# Substitutions in a minibinder against endodeoxyribonuclease RusA

The target was endodeoxyribonuclease RusA from Acidithiobacillus caldus.

Target sequence: MPSITLPYPPSTNRIWRTAGGKTYLPAKVADYKRRAAWVAKMAMRDRPPLTGPVAVRIVLHPVLPKDAEKRRQIWGDYWHLELRCIDLANAEKAAVDALQGVAFEDDKQIVRMVLERGQPVSEGAVFVEWTPFEGVIT

Starting binder sequence: MKLEDFKKEMKIISEEDDGIALESEKGIALGVNFFPDDEDDEDIIKLFAYFMDKDNVVKEKQYKLNKKDLDKKIDEIVELFKEYLKEN

A model of the two together, with the target as the first chain:
Amino acid sequence: MPSITLPYPPSTNRIWRTAGGKTYLPAKVADYKRRAAWVAKMAMRDRPPLTGPVAVRIVLHPVLPKDAEKRRQIWGDYWHLELRCIDLANAEKAAVDALQGVAFEDDKQIVRMVLERGQPVSEGAVFVEWTPFEGVIT
Amino acid sequence: MKLEDFKKEMKIISEEDDGIALESEKGIALGVNFFPDDEDDEDIIKLFAYFMDKDNVVKEKQYKLNKKDLDKKIDEIVELFKEYLKEN
């Protein structure tokens, strides 16, 4: 089953310009999309894009704070549920954009999608796996 | 080792204007993707290097460099990849 681990996507909550050519939020988003698409292309190797229905699973891993072990000792095993992170919709858009034209030609092919929040990891991540959908489309 | 010589030892997954991806006989892949820094001087590029084992990126490195140094940086990355192959 092909899968990739994408870098944590930038937030899309705000767009602005800066004098002097500083990076805009749109530029960071464009850079992310190029990187994600390249990683997806490598994961496909010499396999062609899938032509039938596709199932996609996406797991958002929040950024692991430097004091995670201290928080766990104080707050227990569920300490990470209070972490700030991008929402699942942003993670889904990042993953589908990366696979578009690489794993499949058209996102209409996606007939099942599972979105999950996983454990925090250093720097954060978005895990994506995709496979031909073998079930019954109802 | 120069990229052009290294390519002869590898399976080419992809070769584009903005990058190259190669697979060793062990199935471990090297990817290099580069593009201009949209907010900087047009002579400045971002370069991303990936080592991929099966479907997983096992190493990722990011560089910001003058495009005049691109070939040199890619040759350095090729040497890092060759070292990785010996260890794995």
């Amino acid at each position: 089953m092909p899968s990739i681990t994408l870098p944590y996507p930038p937030s899309t909550n705000r767009i602005w310009r800066t004098a002097g050519g500083k990076t805009y939020l749109p530029a960071k988003v464009a850079d992310y999309k190029r990187r994600a698409a390249w990683v997806a292309k490598m994961a496909m190797r010499d396999r062609p894009p899938l032509t039938g229905p596709v199932a996609v699973r996406i797991v958002l891993h929040p950024v692991l704070p430097k004091d995670a072990e201290k928080r766990r000792q104080i707050w227990g095993d569920y300490w990470h549920l209070e972490l700030r992170c991008i929402d699942l919709a942003n993670a889904e858009k990042a993953a589908v954009d990366a696979l578009q034209g690489v794993a499949f030609e058209d996102d209409k092919q996606i007939v099942r999608m599972v979105l999950e929040r996983g454990q925090p990891v250093s720097e954060g991540a978005v895990f994506v796996e995709w496979t031909p959908f073998e079930g019954v489309i109802t | 080792m120069k990229l052009e010589d290294f390519k002869k030892e590898m399976k080419i997954i992809s070769e584009e204007d903005d990058g190259i991806a190669l697979e060793s006989e062990k199935g471990i892949a090297l990817g290099v993707n580069f593009f201009p820094d949209d907010e900087d001087d047009e002579d400045i590029i971002k370069l991303f290097a990936y080592f991929m084992d099966k479907d997983n990126v096992v190493k990722e490195k990011q560089y910001k460099l003058n495009k005049k140094d691109l070939d040199k940086k890619i040759d350095e990355i090729v040497e890092l990849f060759k070292e990785y192959l010996k260890e794995n």

All structures were computed rather than measured, so every effect on binding should be read as a prediction.

## The binder strands facing target W38 and R45

For binding to the target, the first candidate, E16W with E23Q, was predicted to be very harmful. In the starting binder, E16 on strand 1 lay against target W38 and formed a salt bridge with K41, while E23 on strand 2 paired with target R45. The substitutions removed both negative charges, and the candidate could not be placed reliably on the target. Lost charge pairing was a plausible cause, although the two effects could not be separated.

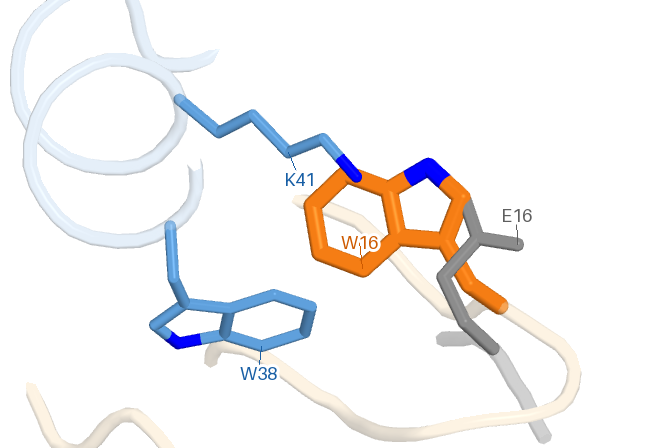
Binder substitution E16W near target W38 and K41, with the old side chain in gray, the new one in orange and target residues in blue, as in the other close-ups. Each close-up shows one of several predicted models, with close polar atoms joined by dashes; a bond that most other predictions lack is treated as absent in the text.

With V32L and N33L, both on strand 3, computed binding improved over the starting design. Binder position 32 only grazed target W38 as either valine or leucine. N33 had rested against W38, and L33 kept that contact while also reaching target R35. Leucine may have better suited the indole ring and the aliphatic stem of the arginine, but neither substitution was tested alone. This candidate became the incumbent.

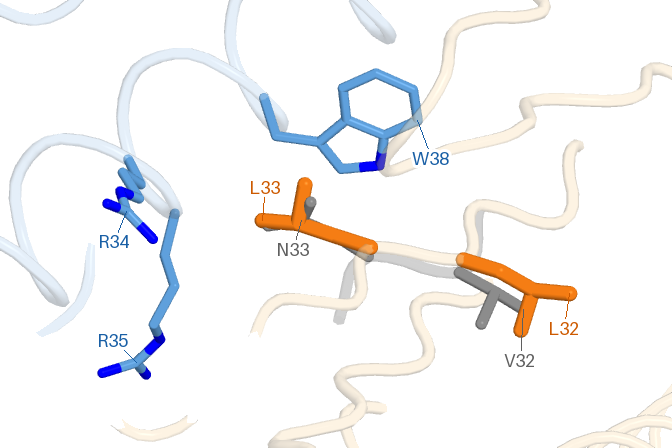
Binder substitutions N33L and V32L beside target R34, R35 and W38.

When L33F and Q62N were tried together, modelled binding held about steady. F33 stayed on target W38 but exchanged R35 for M42, and shortening binder residue 62 on strand 5 ended its marginal contact with R35. Binder S14, E16 and D18 gained contacts with W38 as Y50 lost its own. The larger ring appeared to redistribute the packing without a net gain, and the incumbent was kept.

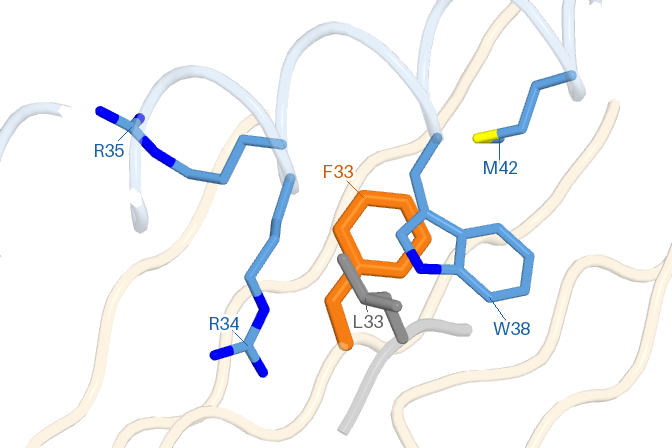
Binder substitution L33F with target R34, R35, W38 and M42.

The A29V substitution boosted predicted affinity. On strand 3, alanine had scarcely reached target M42 and R45, whereas valine sat against both, suggesting that its two extra methyl groups filled a small gap. Elsewhere, binder E16 switched its salt bridge from target K41 to R34, and binder D18 also paired with R34. A29V was carried forward in the new incumbent.

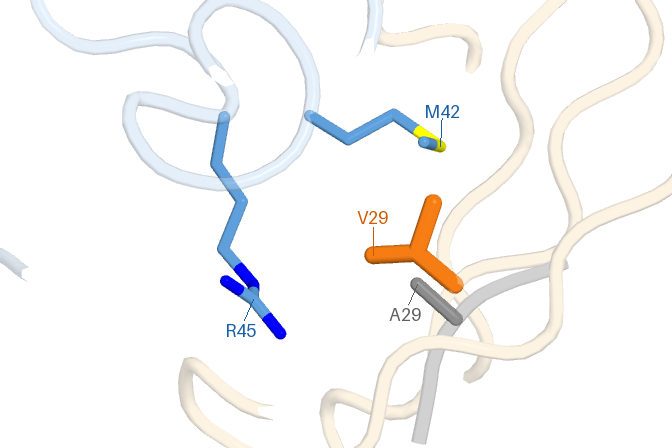
Binder substitution A29V next to target M42 and R45.

## Strand 1 and the region around target R34

Were the binder to take on I12K, the expected result would be a large loss of binding. I12 had no consistent contact with the target, yet the lysine candidate yielded no dependable binding pose. Interface contacts did not explain this. Because its strand neighbours K11 and I13 faced the target, I12 probably pointed toward the binder's own core, where a charge could disturb the fold.

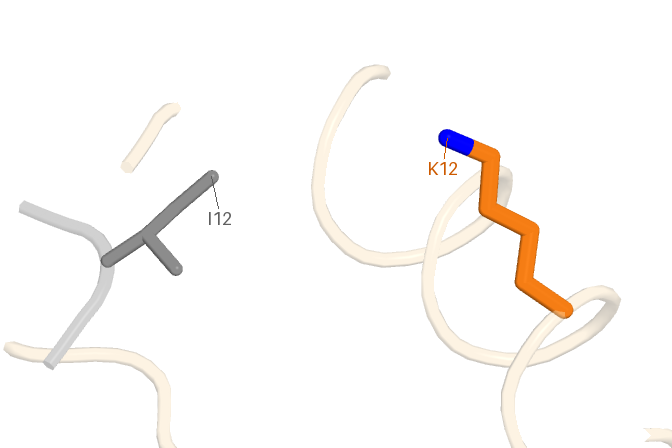
Binder substitution I12K laid onto the earlier design's pose, with no target residue close enough to be drawn.

The combination of E16W and A21M was predicted to be severely detrimental to binding. In the incumbent, E16 paired with target R34, and the small A21 on strand 2 lay against target W38. With both enlarged, the position of the binder became uncertain. The loss of the salt bridge, crowding near W38, or both could have been responsible.

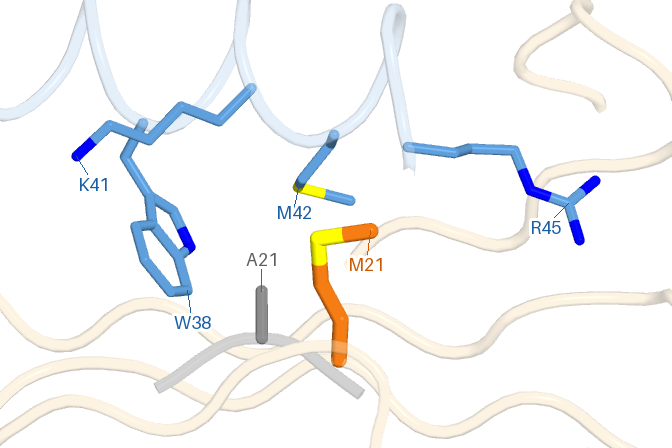
Binder substitution A21M amid target W38, K41, M42 and R45.

For E16S with F35H, the prediction was weaker binding than the incumbent's. Serine gave up the salt bridge to target R34 and made no lasting contact in its place. On strand 3, binder F35 had covered target D31, R34 and R35, while histidine hydrogen-bonded to D31, kept R34 and lost R35. The new hydrogen bond apparently did not make up for the lost charge pair and packing.

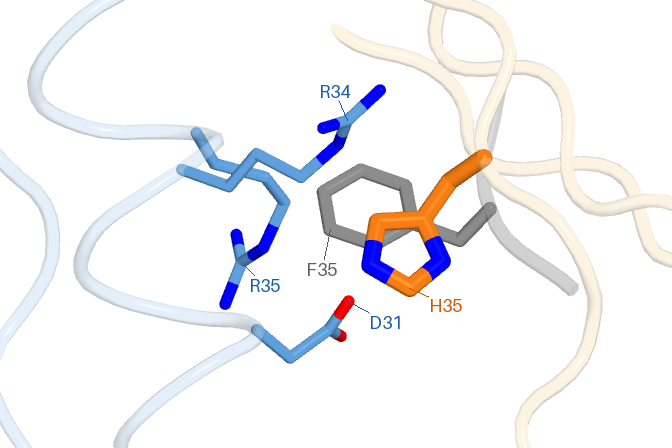
Binder substitution F35H near target D31, R34 and R35.

On testing E23R with F35I, modelled binding rose. Binder E23 had formed a salt bridge with target R45, whereas R23 lay along R45 and paired with the adjacent D46. Binder I35 touched only target D31, covering less than phenylalanine had. Near the target loop, binder D53 replaced K54 in making a backbone hydrogen bond to R45, and binder N56 gained contacts with target S3 and A43. The gain may have come from this reseating, but it could not be assigned to either substitution. Both entered the incumbent.

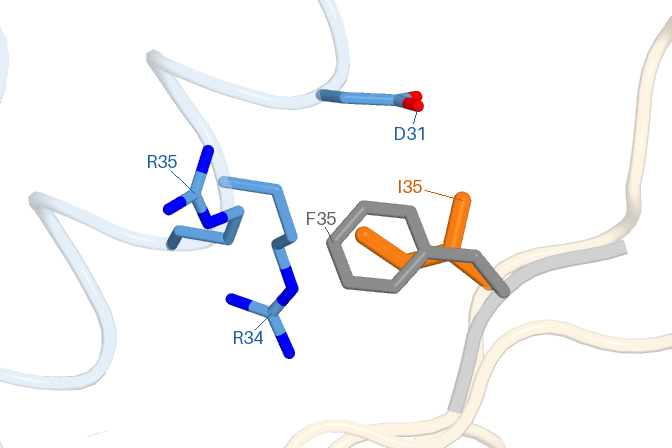
Binder substitution F35I near target D31, R34 and R35.

Together, R23M and Y50F left predicted affinity essentially intact. M23 remained against target R45 but lost the salt bridge to D46. On strand 4, F50 kept the tyrosine's contacts with target W38, V39 and M42 and added R35, while binder E16 regained its pairing with K41. Unless the changes offset each other, neither the charge at 23 nor the hydroxyl at 50 was essential. The incumbent stood.

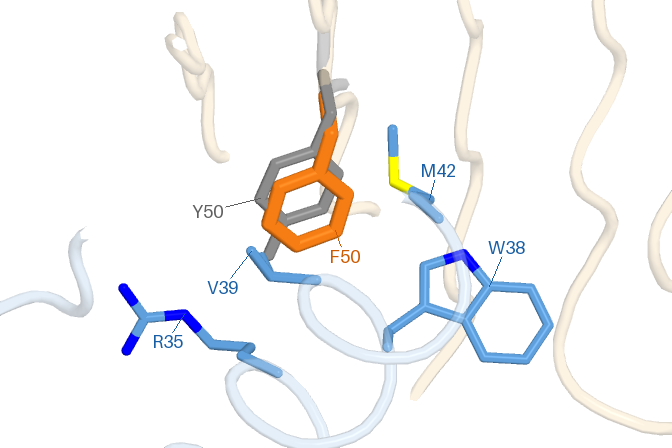
Binder substitution Y50F with target R35, W38, V39 and M42.

Were E16F introduced alone, a steep fall in binding would be expected. Phenylalanine lay against target W38 and K41 but could not replace the glutamate's salt bridge to R34. Binder D18 also lost its pairing with R34, and S14 lost contact with K41. In line with the tryptophan and serine candidates, this suggested that position 16 needed a negative charge more than additional nonpolar surface.

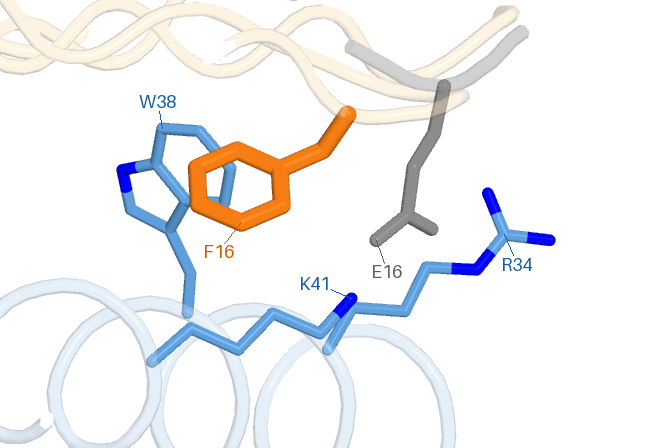
Binder substitution E16F among target R34, W38 and K41.

## Strands 3 and 4 along the target helix and loop

L32N with K46S was computed to be highly damaging to binding, and no trustworthy pose emerged. Binder L32 had only brushed target W38, while K46 on strand 4 had formed a salt bridge with target D31. Serine could not preserve that charge pair, and asparagine may have weakened the binder's hydrophobic interior. Either could have accounted for the result.

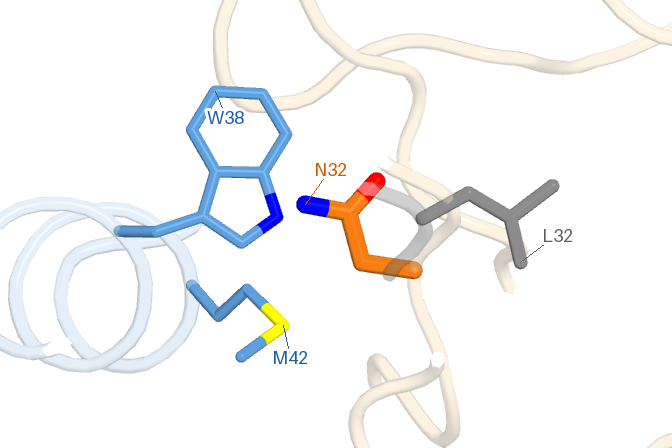
Binder substitution L32N laid onto the earlier design's pose, with target W38 and M42.

For K46R with K54Q, predicted binding fell far below the incumbent's. Binder R46 retained the salt bridge to target D31, and loop residue 54 stayed at the fringe of target R45, so the direct contacts offered little explanation. Elsewhere, binder R23, V29 and I35 lost packing against target D46, R45 and D31, respectively. Even these mild substitutions may have altered how the sheet sat on the target.

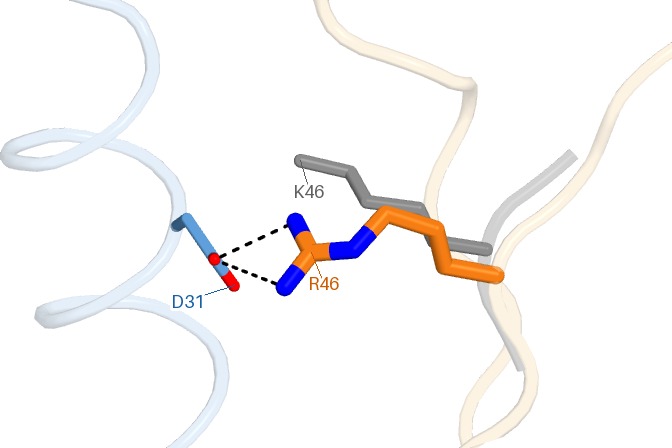
Binder substitution K46R opposite target D31.

When V29P and G31F were tried on strand 3, modelled binding dropped sharply. Proline lost the valine's contacts with target M42 and R45. Binder G31 had skimmed target W38 and M42, and phenylalanine, despite its size, only skimmed M42. Binder R23 also lost its packing against R45 and D46. Proline lacks the backbone NH used in strand pairing, and the large ring may have had no room, so either could have distorted the sheet.

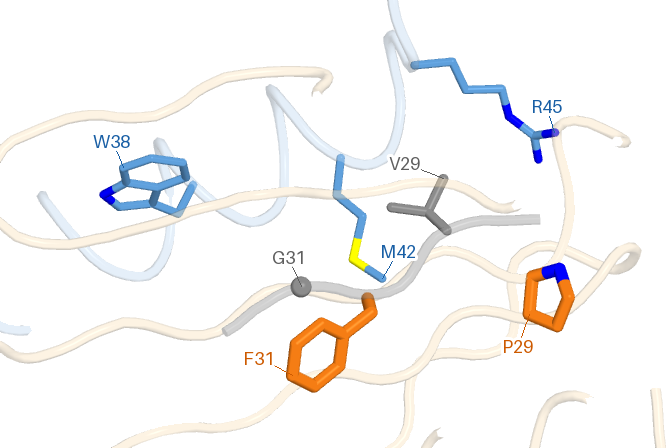
Binder substitutions V29P and G31F with target W38, M42 and R45.

The D53V substitution heavily compromised predicted affinity. At the end of strand 4, D53 had made a backbone hydrogen bond to target R45, whereas valine made no persistent target contact. Binder G27 lost its own backbone bond to R45, and R23 its packing against R45 and D46. A polar side chain at 53 may have helped hold the local backbone in position for these interactions.

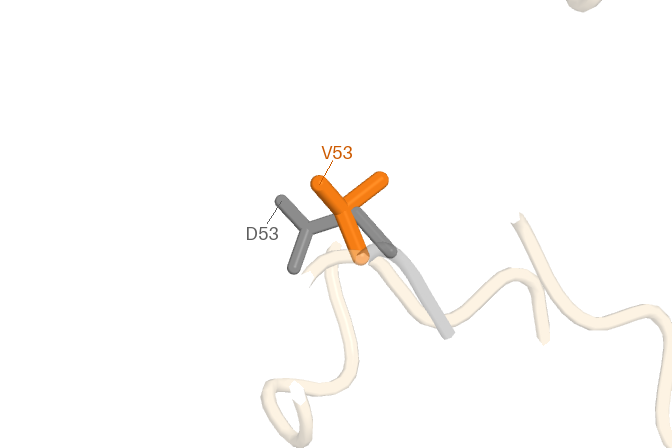
Binder substitution D53V, with no target residue close enough to be drawn.

Were the binder to carry F48L and D53T, little change in binding would be expected. On strand 4, L48 lay against target R35 as phenylalanine had, and T53 preserved the backbone hydrogen bond to R45. Threonine resembles valine in shape but bears a hydroxyl, which supported the inference that polarity mattered at 53 more than charge did. The incumbent was retained.

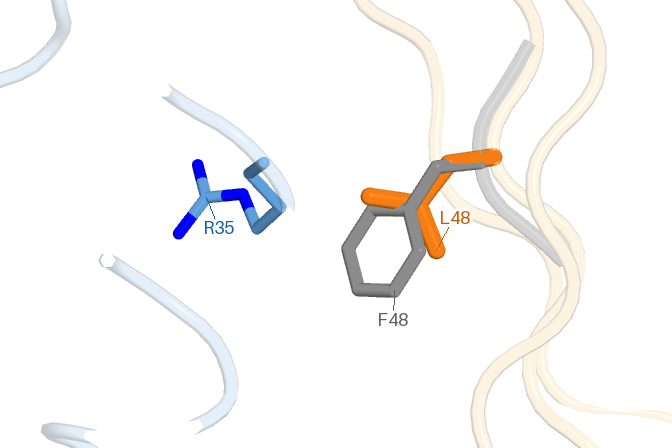
Binder substitution F48L beside target R35.

## The edges of the binder sheet

D18W combined with E60L was predicted to harm binding greatly. Binder D18, in a loop, and E60, on strand 5, had formed salt bridges with target R34 and R35, respectively. In a shifted pose, W18 lay against target R34, R35 and W38, and L60 met target T5. Binder E16 lost its salt bridge as well, and I13 left target R45. The new nonpolar contacts seemed a poor substitute for the charge pairs that had positioned the binder.

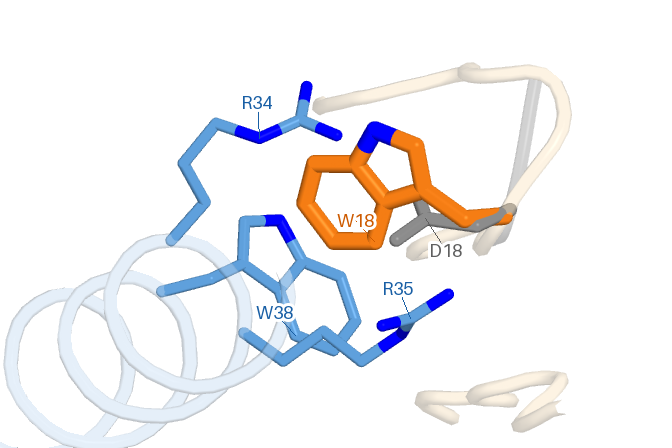
Binder substitution D18W with target R34, R35 and W38, the old binder laid onto the new pose.

With S14M and A21M, computed binding was much weaker than the incumbent's. On strand 1, S14 had touched target K41, and methionine added W38. Binder A21 had been in light contact with target W38 and M42, while M21 pressed against both and K41. However, binder E16 and D18 both lost their salt bridges to R34, and R23 no longer lay along R45. The longer side chains may have propped the sheet away from its other partners. The incumbent was kept.

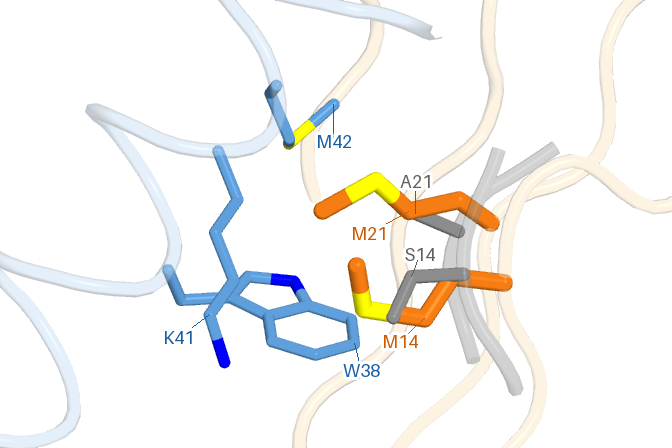
Binder substitutions A21M and S14M with target W38, K41 and M42.

## The complete interface

The best design overall carried E23R, A29V, V32L, N33L and F35I. It was predicted to bind far better than the starting design, and its interface was modelled with confidence.

Final binder sequence: MKLEDFKKEMKIISEEDDGIALRSEKGIVLGLLFIPDDEDDEDIIKLFAYFMDKDNVVKEKQYKLNKKDLDKKIDEIVELFKEYLKEN

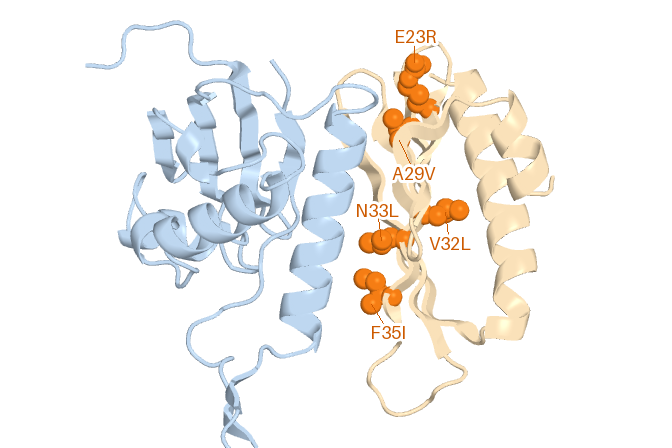
The whole final complex, with the target in pale blue, the binder in pale orange and the side chains that differ from the start as orange spheres.

The predictions favored a sheet with a nonpolar centre lying across the target helix that carries W38, V39 and M42. Binder V29, L33, Y50 and M52 formed this centre, with F48 against target R35. Valine was preferable to alanine at 29, and in paired substitutions phenylalanine was tolerated at 33 and 50, as was leucine at 48.

Around this centre, the models favored complementary charges: binder E16 and D18 for target R34, E60 for target R35, and K46 for target D31. The evidence was most direct for the acid at 16. At the target loop, binder K11 and R23 paired with D46, although the charge at 23 appeared replaceable. Target R45 was held by packing from binder I13, R23 and V29 and by backbone hydrogen bonds from G27 and residue 53, where aspartate or threonine served.

The predictions argued against replacing the binder's acids at 16, 18 and 60 with hydrophobic residues, and against lysine at 12 or valine at 53. Enlarging positions 14, 21 and 31, placing proline at 29 or asparagine at 32, and altering K46 or K54 were also disfavored, though each was seen only in combination. Added bulk was favored where it appeared to fill a gap while leaving the surrounding network of salt bridges and backbone bonds in place.